The target is the T9SS type B sorting domain-containing protein from Phaeodactylibacter luteus.

Target sequence: MPYFLTSILELMKYLWVVFALGCAWPLVASAQEGIAGRTPCDSLGMLSIALSGERCTDSVLTFSAAGLPGLQQYEWNLGDGENFSTAELQRVYPQPGLYSAVLIAIDEAGCVFSANISFEVAFCGPAGGCQYNFPNAFTPNGDGLNDTFGLLSSCPPEGYRLQVFDRWGEKVFESGNVEQAWDGRCRNRPAPAAVYFYRAAVQSPEGQGLQLKGSVTLVR

Starting minibinder sequence: MTEYEKEMKKAADQLAKEDPGFDNLLRNLKKSAKLRERFMDFGRSEAEQGNPEILEMVEFILEYYAQ

Co-folded model of the target and the binder:
């Protein structure tokens, strides 16, 4: 009486084990015990995905199969509708987000392996994060140096408003466009050399709001 | 679908839930003609060695999961 093949489930398990082991040898009632101490995929570590590169938007990320020798077929699914059949591939992600990759690989013996990885791609910006500031002086004299007063930033802001006031509280400049800096003119006339006061609202690409205020010296 | 085939489907579905490697095999049988050929060759080899029930299971898997 075949002791280990009494159900269809056990026979299905036996089929899987023997196929995965790459054996074409006779089916033997004690085959599982007879292969103890040896596996047909005995060169195996575990299939893994090696991911290298900065996990930042617009950086090149490299995916490669790792952990196993003798792989012959590859199927990558990167979650974007594209499929790839190479051992190594490169991708660039223009948007931040959580991404995943699944790799299916088959070795020369027909053993099937899978691996997956989840990773985050972020807007990295410069080291220390996005920084926003304003100069404390400017010289609108037309020499191409410090001729305007505007946002000093390491990253483009998502939201922006600048207001500049004279010492009497009168608004002399206002803009919601980060590319529009104050040239030191008010009503088409040069503003006097003096200390002016500003306030700005700046929203970073990650959506945090900043309130900046201070003074600026217009020097002639 | 016969009662035997229903039981084979239950067994395959159960094993795919228990073993991610078997689940990946079923998915890859759809995608790779070379893998289907190797799986069939395995089944024929088992039948030649006195295990015709293994070939029946291979043929079932290819018909119901690899199409």
């Amino acid at each position: 009486m075949p002791y280990f093949l009494t159900s269809i489930l056990e026979l299905m398990k036996y089929l899987w084990v023997v196929f995965a082991l790459g054996c074409a040898w006779p089916l033997v009632a004690s085959a599982q015990e007879g292969i103890a101490g040896r596996t047909p995929c005995d060169s195996l570590g575990m299939l893994s995905i090696a991911l290298s590169g900065e996990r930042c938007t617009d950086s090149v990320l490299t995916f490669s199969a790792a952990g196993l020798p003798g792989l012959q077929q590859y199927e990558w699914n990167l979650g974007d509708g594209e499929n790839f059949s190479t051992a190594e591939l490169q991708r660039v992600y223009p948007q931040p987000g959580l991404y995943s990759a699944v790799l299916i690989a088959i070795d020369e013996a027909g053993c099937v392996f899978s691996a997956n990885i989840s990773f985050e791609v972020a807007f990295c910006g410069p080291a220390g994060g996005c920084q926003y500031n304003f100069p404390n002086a400017f010289t609108p004299n037309g020499d191409g140096l410090n001729d305007t007063f505007g946002l000093l930033s390491s990253c483009p802001p998502e939201g922006y408003r600048l207001q500049v006031f004279d010492r009497w509280g009168e608004k002399v400049f206002e803009s919601g466009n980060v590319e529009q800096a104050w040239d030191g003119r008010c009503r088409n006339r040069p503003a006097p050399a003096a200390v002016y006061f500003y306030r700005a609202a700046v929203q970073s690409p990650e959506g945090q709001g900043l309130q900046l205020k201070g003074s600026v010296t217009l020097v002639r | 679908m016969t009662e035997y085939e229903k039981e084979m489907k239950k067994a395959a579905d159960q094993l795919a839930k228990e073993d991610p490697g078997f689940d990946n095999l079923l998915r890859n049988l759809k995608k790779s003609a070379k893998l289907r050929e190797r799986f069939m060759d395995f089944g024929r080899s088992e039948a030649e060695q006195g295990n015709p029930e293994i070939l029946e299971m291979v043929e079932f898997i290819l018909e119901y999961y690899a199409q």

All structures and binding effects here are computed predictions, with no experimental measurements behind them.

What happens when the binder takes E7L, R38L and V58H? E7 rests on target I8, R38 hydrogen-bonds to the backbone of target A109, and V58 grazes target L15.

Prediction: This variant binds worse, and the starting design remains the running best. Its placement is uncertain, but leucine cannot supply arginine's side-chain hydrogen bond, which may contribute.

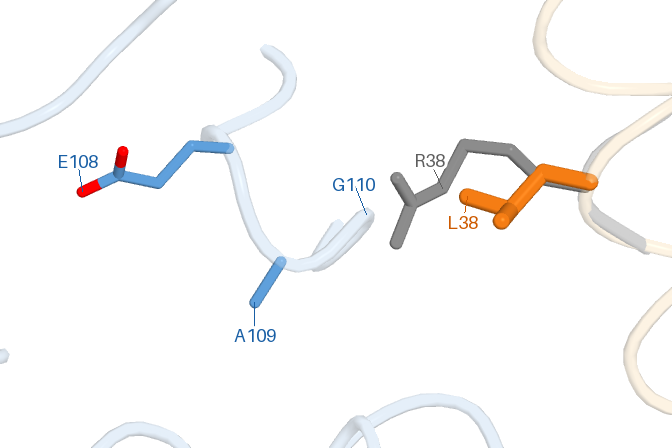
R38L overlaid on the earlier pose near target E108, A109 and G110, with the old side chain gray, the new one orange and the target blue. Only one of the repeated predictions is pictured each time, with dashes for its possible hydrogen bonds; only those that persist from model to model count as bonds in the text.

What about F22V with M57W? In the binder's second helix, F22 lies against target M12 and W16; in its fourth, M57 meets target I8, L11, M12 and L15.

Prediction: The pair is expected to hurt. No reliable pose emerges, though valine might underfill one site or tryptophan crowd the other.

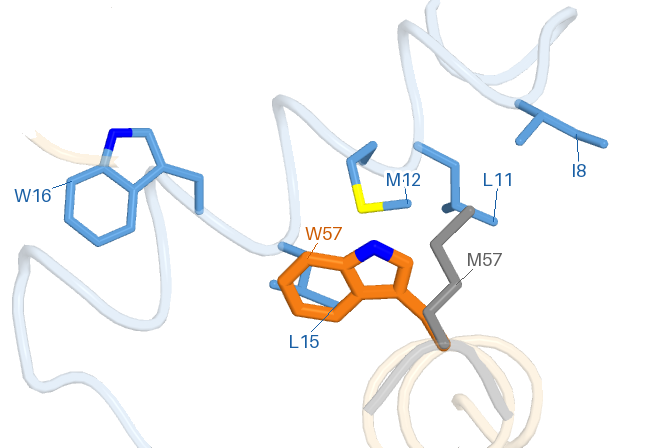
M57W overlaid on the earlier pose near target I8, L11, M12 and L15.

How do F22L and F42V fare? Both remove binder rings from the target's M12 helix, with F42 covering V18 and F19.

Prediction: Binding is predicted to be worse, with no dependable pose. Smaller side chains may cover this greasy surface less well.

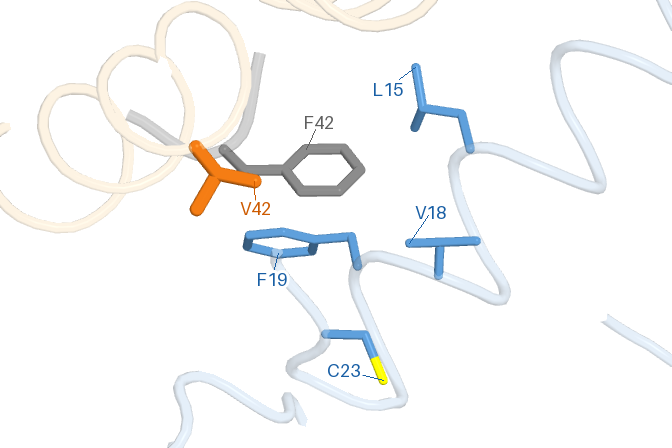
F42V overlaid on the earlier pose near target L15, V18 and F19.

What do N24L and F39M do? Binder N24 has no consistent partner, while F39, in the third helix, touches target L15 and F19.

Prediction: This design is predicted to bind better and becomes the running best. The pose shifts, and L24 settles against target strand residues E75, W76, N77, V102 and I104, while M39 keeps only F19. Burying leucine on a second surface plausibly explains the gain, though neither substitution is tested alone.

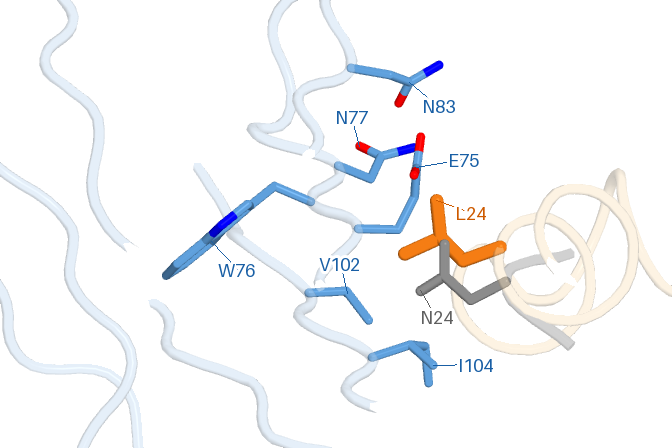
N24L near target E75, W76, N77, V102 and I104, with the old binder overlaid on the new pose.

What follows from L24K and R38Y? Binder L24 occupies that strand patch, and R38 now touches target F19, C41, G110 and C111, hydrogen-bonding to the G110 backbone.

Prediction: Together they are expected to hurt greatly. The pose is unresolved, but a charge beside target V102 and I104 could be costly, as could losing arginine's bond.

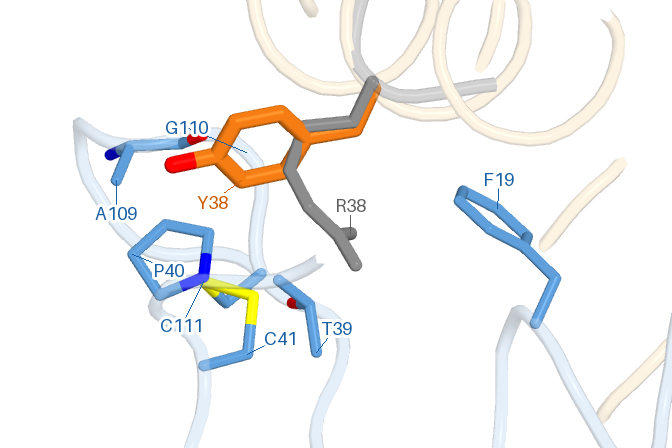
R38Y overlaid on the earlier pose near target F19, C41, G110 and C111.

What comes of G21L and L25F in the second helix? Binder G21 only brushes target W16, V102 and I104, and L25 leans on W16.

Prediction: The substitutions are expected to help, and both enter the running best. L21 packs against those residues and target S114, while F25 reaches target W16, F19, A20 and V112. The ring probably helps by spanning the target's helix and a strand.

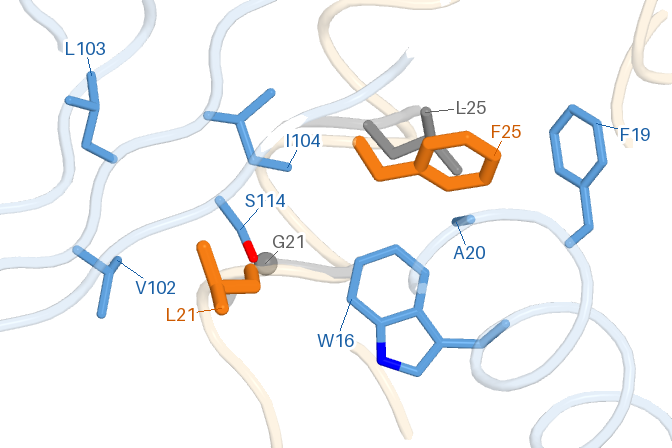
G21L and L25F near target W16, F19, A20, V102 and I104.

How does the binder respond to L21P, S32A and V58F? L21 holds the contacts just described, S32 skims target Q73, I106 and G110, and V58 touches target L15.

Prediction: It is predicted to bind far worse and has no trustworthy pose. Proline could disturb the second helix, although the other substitutions may share responsibility.

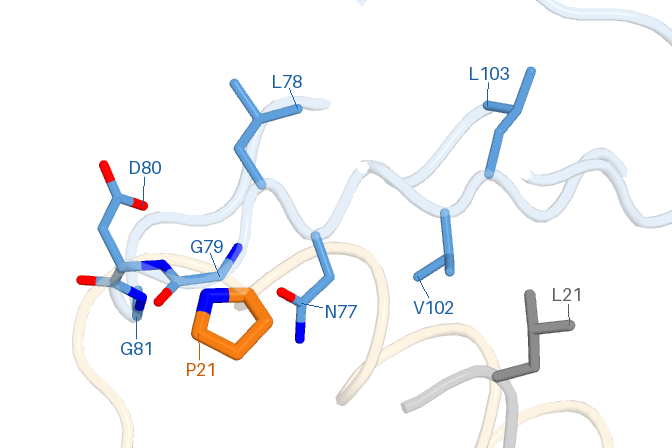
L21P overlaid on the earlier pose near target N77, V102 and L103.

What is the effect of L15F, R27N and M39S? Binder L15, in the first helix, meets target M12, K13 and W16; R27 grazes target N83; and M39 rests on target F19.

Prediction: Much worse binding is expected. Without a reliable pose the cause is unclear, but small, polar serine seems a poor partner for F19.

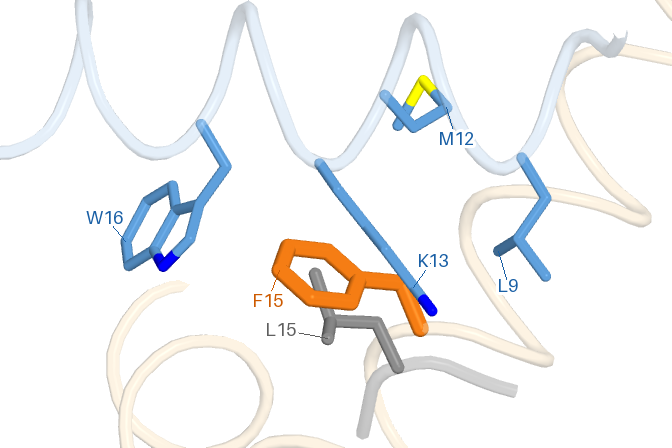
L15F near target L9, M12, K13 and W16.

Where do L21G, N28L and F42W lead? Binder L21 sits on target W16 and the strands, N28 touches target E75, and F42 covers target L15, V18 and F19.

Prediction: The design is predicted to bind far better, and all three join the running best. L28 spreads over target Q73, E75, I104, A105 and I106, and W42 lies on target Y14, L15 and F19. Binder K31 also gains a hydrogen bond to target S85. Broader nonpolar coverage likely outweighs the packing given up by returning to G21.

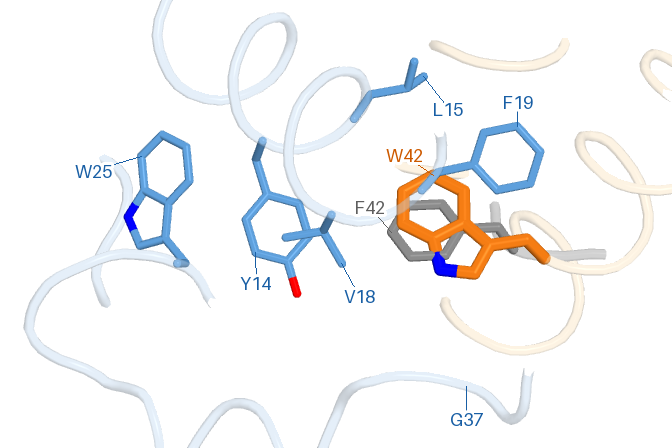
F42W near target Y14, L15, V18 and F19.

What about A12W, G21V and K31G? Binder A12 touches target M12, and G21 lies lightly against target W16, V102 and I104. K31 forms a salt bridge with target E75 and hydrogen-bonds to Q73 and S85.

Prediction: This combination is expected to hurt badly. W12 still meets only target M12, V21 rests on W16, and G31 hardly reaches Q73. Losing lysine's polar links is a plausible cause, and glycine may also loosen the helix.

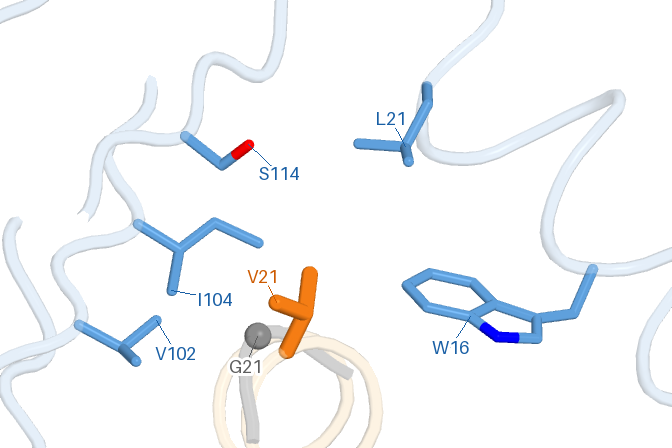
G21V near target W16, V102 and I104.

How do F22I and F25M play out? Binder F22 touches target M12 and W16, while F25 spans target L15, W16, F19, A20 and V112.

Prediction: Binding is predicted to be far worse. I22 loses target M12, and M25 gains I104 but gives up L15 and A20. Flat rings may fit around target W16 better than these replacements.

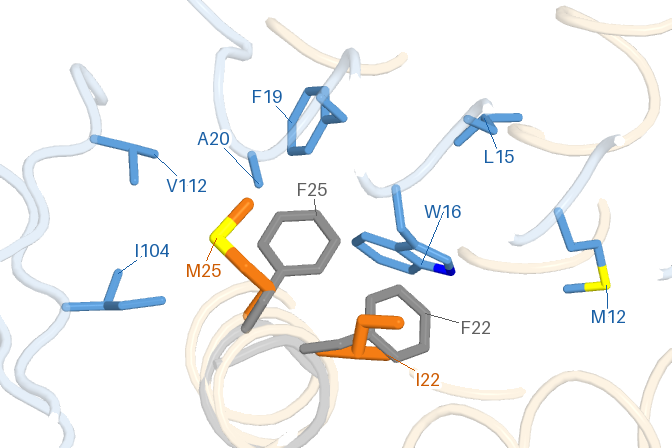
F25M and F22I near target M12, L15, W16, F19 and A20.

What happens with L15Y and S32H? Binder L15 sits against target M12, K13 and W16, and S32, in a loop, brushes target Q73 and I106.

Prediction: These are expected to hurt. Y15 adds target L9, while H32 packs against I106 and hydrogen-bonds to the D107 backbone. Those gains do not explain the result, though binder F25 and L28 each lose some packing.

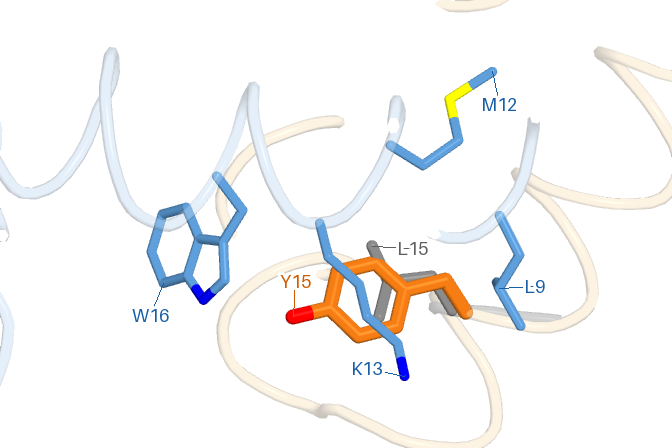
L15Y near target L9, M12, K13 and W16.

What do Y4F, W42I and Q49F bring? Binder Y4 touches target I8, W42 covers target Y14, L15 and F19, and Q49 has no regular partner.

Prediction: The variant is predicted to bind much worse. F4 keeps target I8 and F49 finds G34, but I42 retains only F19. As with the earlier valine, a small branched side chain at 42 probably covers too little helix.

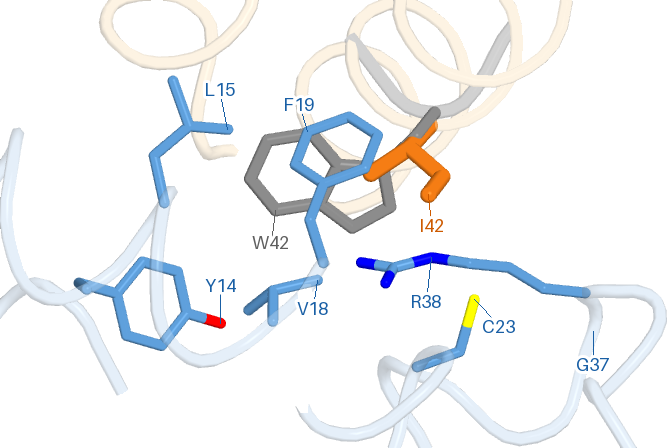
W42I near target Y14, L15, V18 and F19.

How does F22M combine with E53V? Binder F22 bridges target M12 and W16, and E53, in the fourth helix, hydrogen-bonds to the backbone of target M1.

Prediction: The pair is expected to hurt substantially. M22 keeps only target W16, and V53 meets L11 instead of M1. Either the missing ring or the missing bond could be responsible.

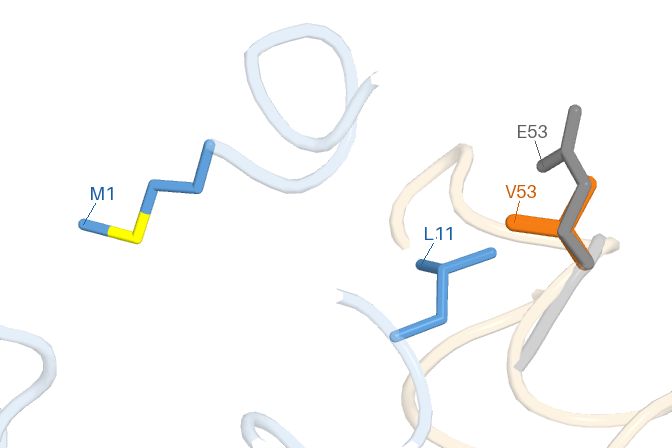
E53V near target M1 and L11.

What results from F22I with L24F? Binder F22 faces target M12 and W16, while L24 sits on target E75, W76, N77, V102 and I104.

Prediction: Far worse binding is predicted, with no settled pose. F24 may be too bulky, but F22I also appeared in an earlier losing pair.

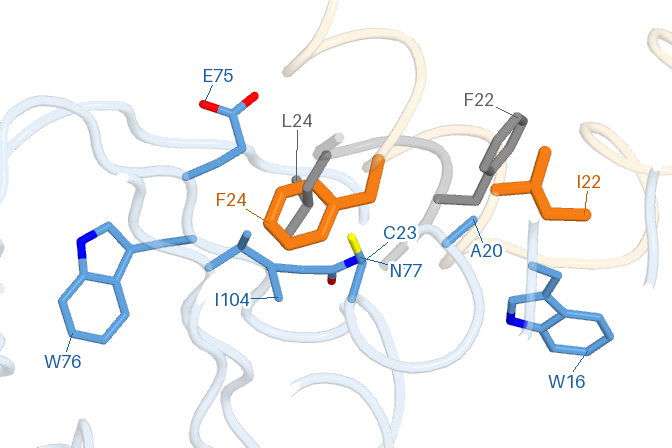
L24F and F22I near target W16, E75, W76, N77 and I104.

What about L15M, R38K and M39F? Binder L15 contacts target M12, K13 and W16, M39 touches target F19, and R38 meets F19 and C41 while bonding to the G110 backbone.

Prediction: This set is expected to hurt. M15 adds target L9 and F39 adds target L15, but K38 loses C41 and the hydrogen bond. Positive charge alone may not replace arginine's reach and bonding geometry.

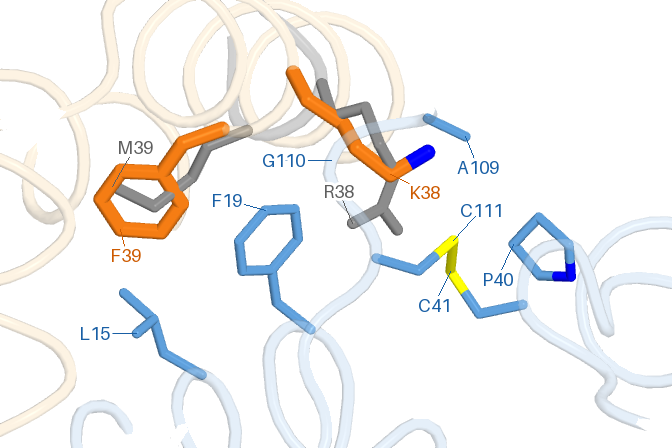
R38K and M39F near target L15, F19, C41 and G110.

The best design overall carries N24L, L25F, N28L, F39M and F42W. It has a confidently modelled interface and is predicted to bind far better than the start.

Final sequence: MTEYEKEMKKAADQLAKEDPGFDLFLRLLKKSAKLRERMMDWGRSEAEQGNPEILEMVEFILEYYAQ

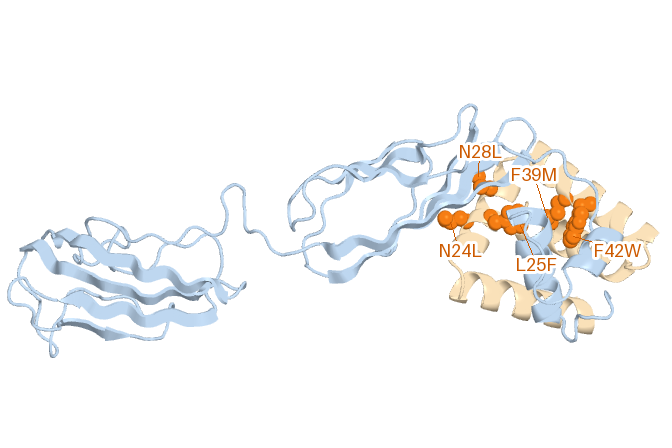
The final complex, with the target pale blue, the binder pale orange and side chains that differ from the start as orange spheres.

The predictions favor a binder that covers two nonpolar target surfaces: the helix from I8 to A20, and the strands around V102, I104 and I106. The helix suits leucine at binder position 15, aromatic rings at 22, 25 and 42, and methionine at 39 and 57. The strands suit leucines at 24 and 28, while glycine suffices at 21. Around these patches, the favored polar links are binder K31 to target E75, R38 to the target G110 backbone, and E53 to the target M1 backbone.

The predictions argue against giving up those rings or polar links, placing lysine or phenylalanine at 24, or putting proline at 21. Because every trial combines substitutions, these preferences remain inferences about individual positions.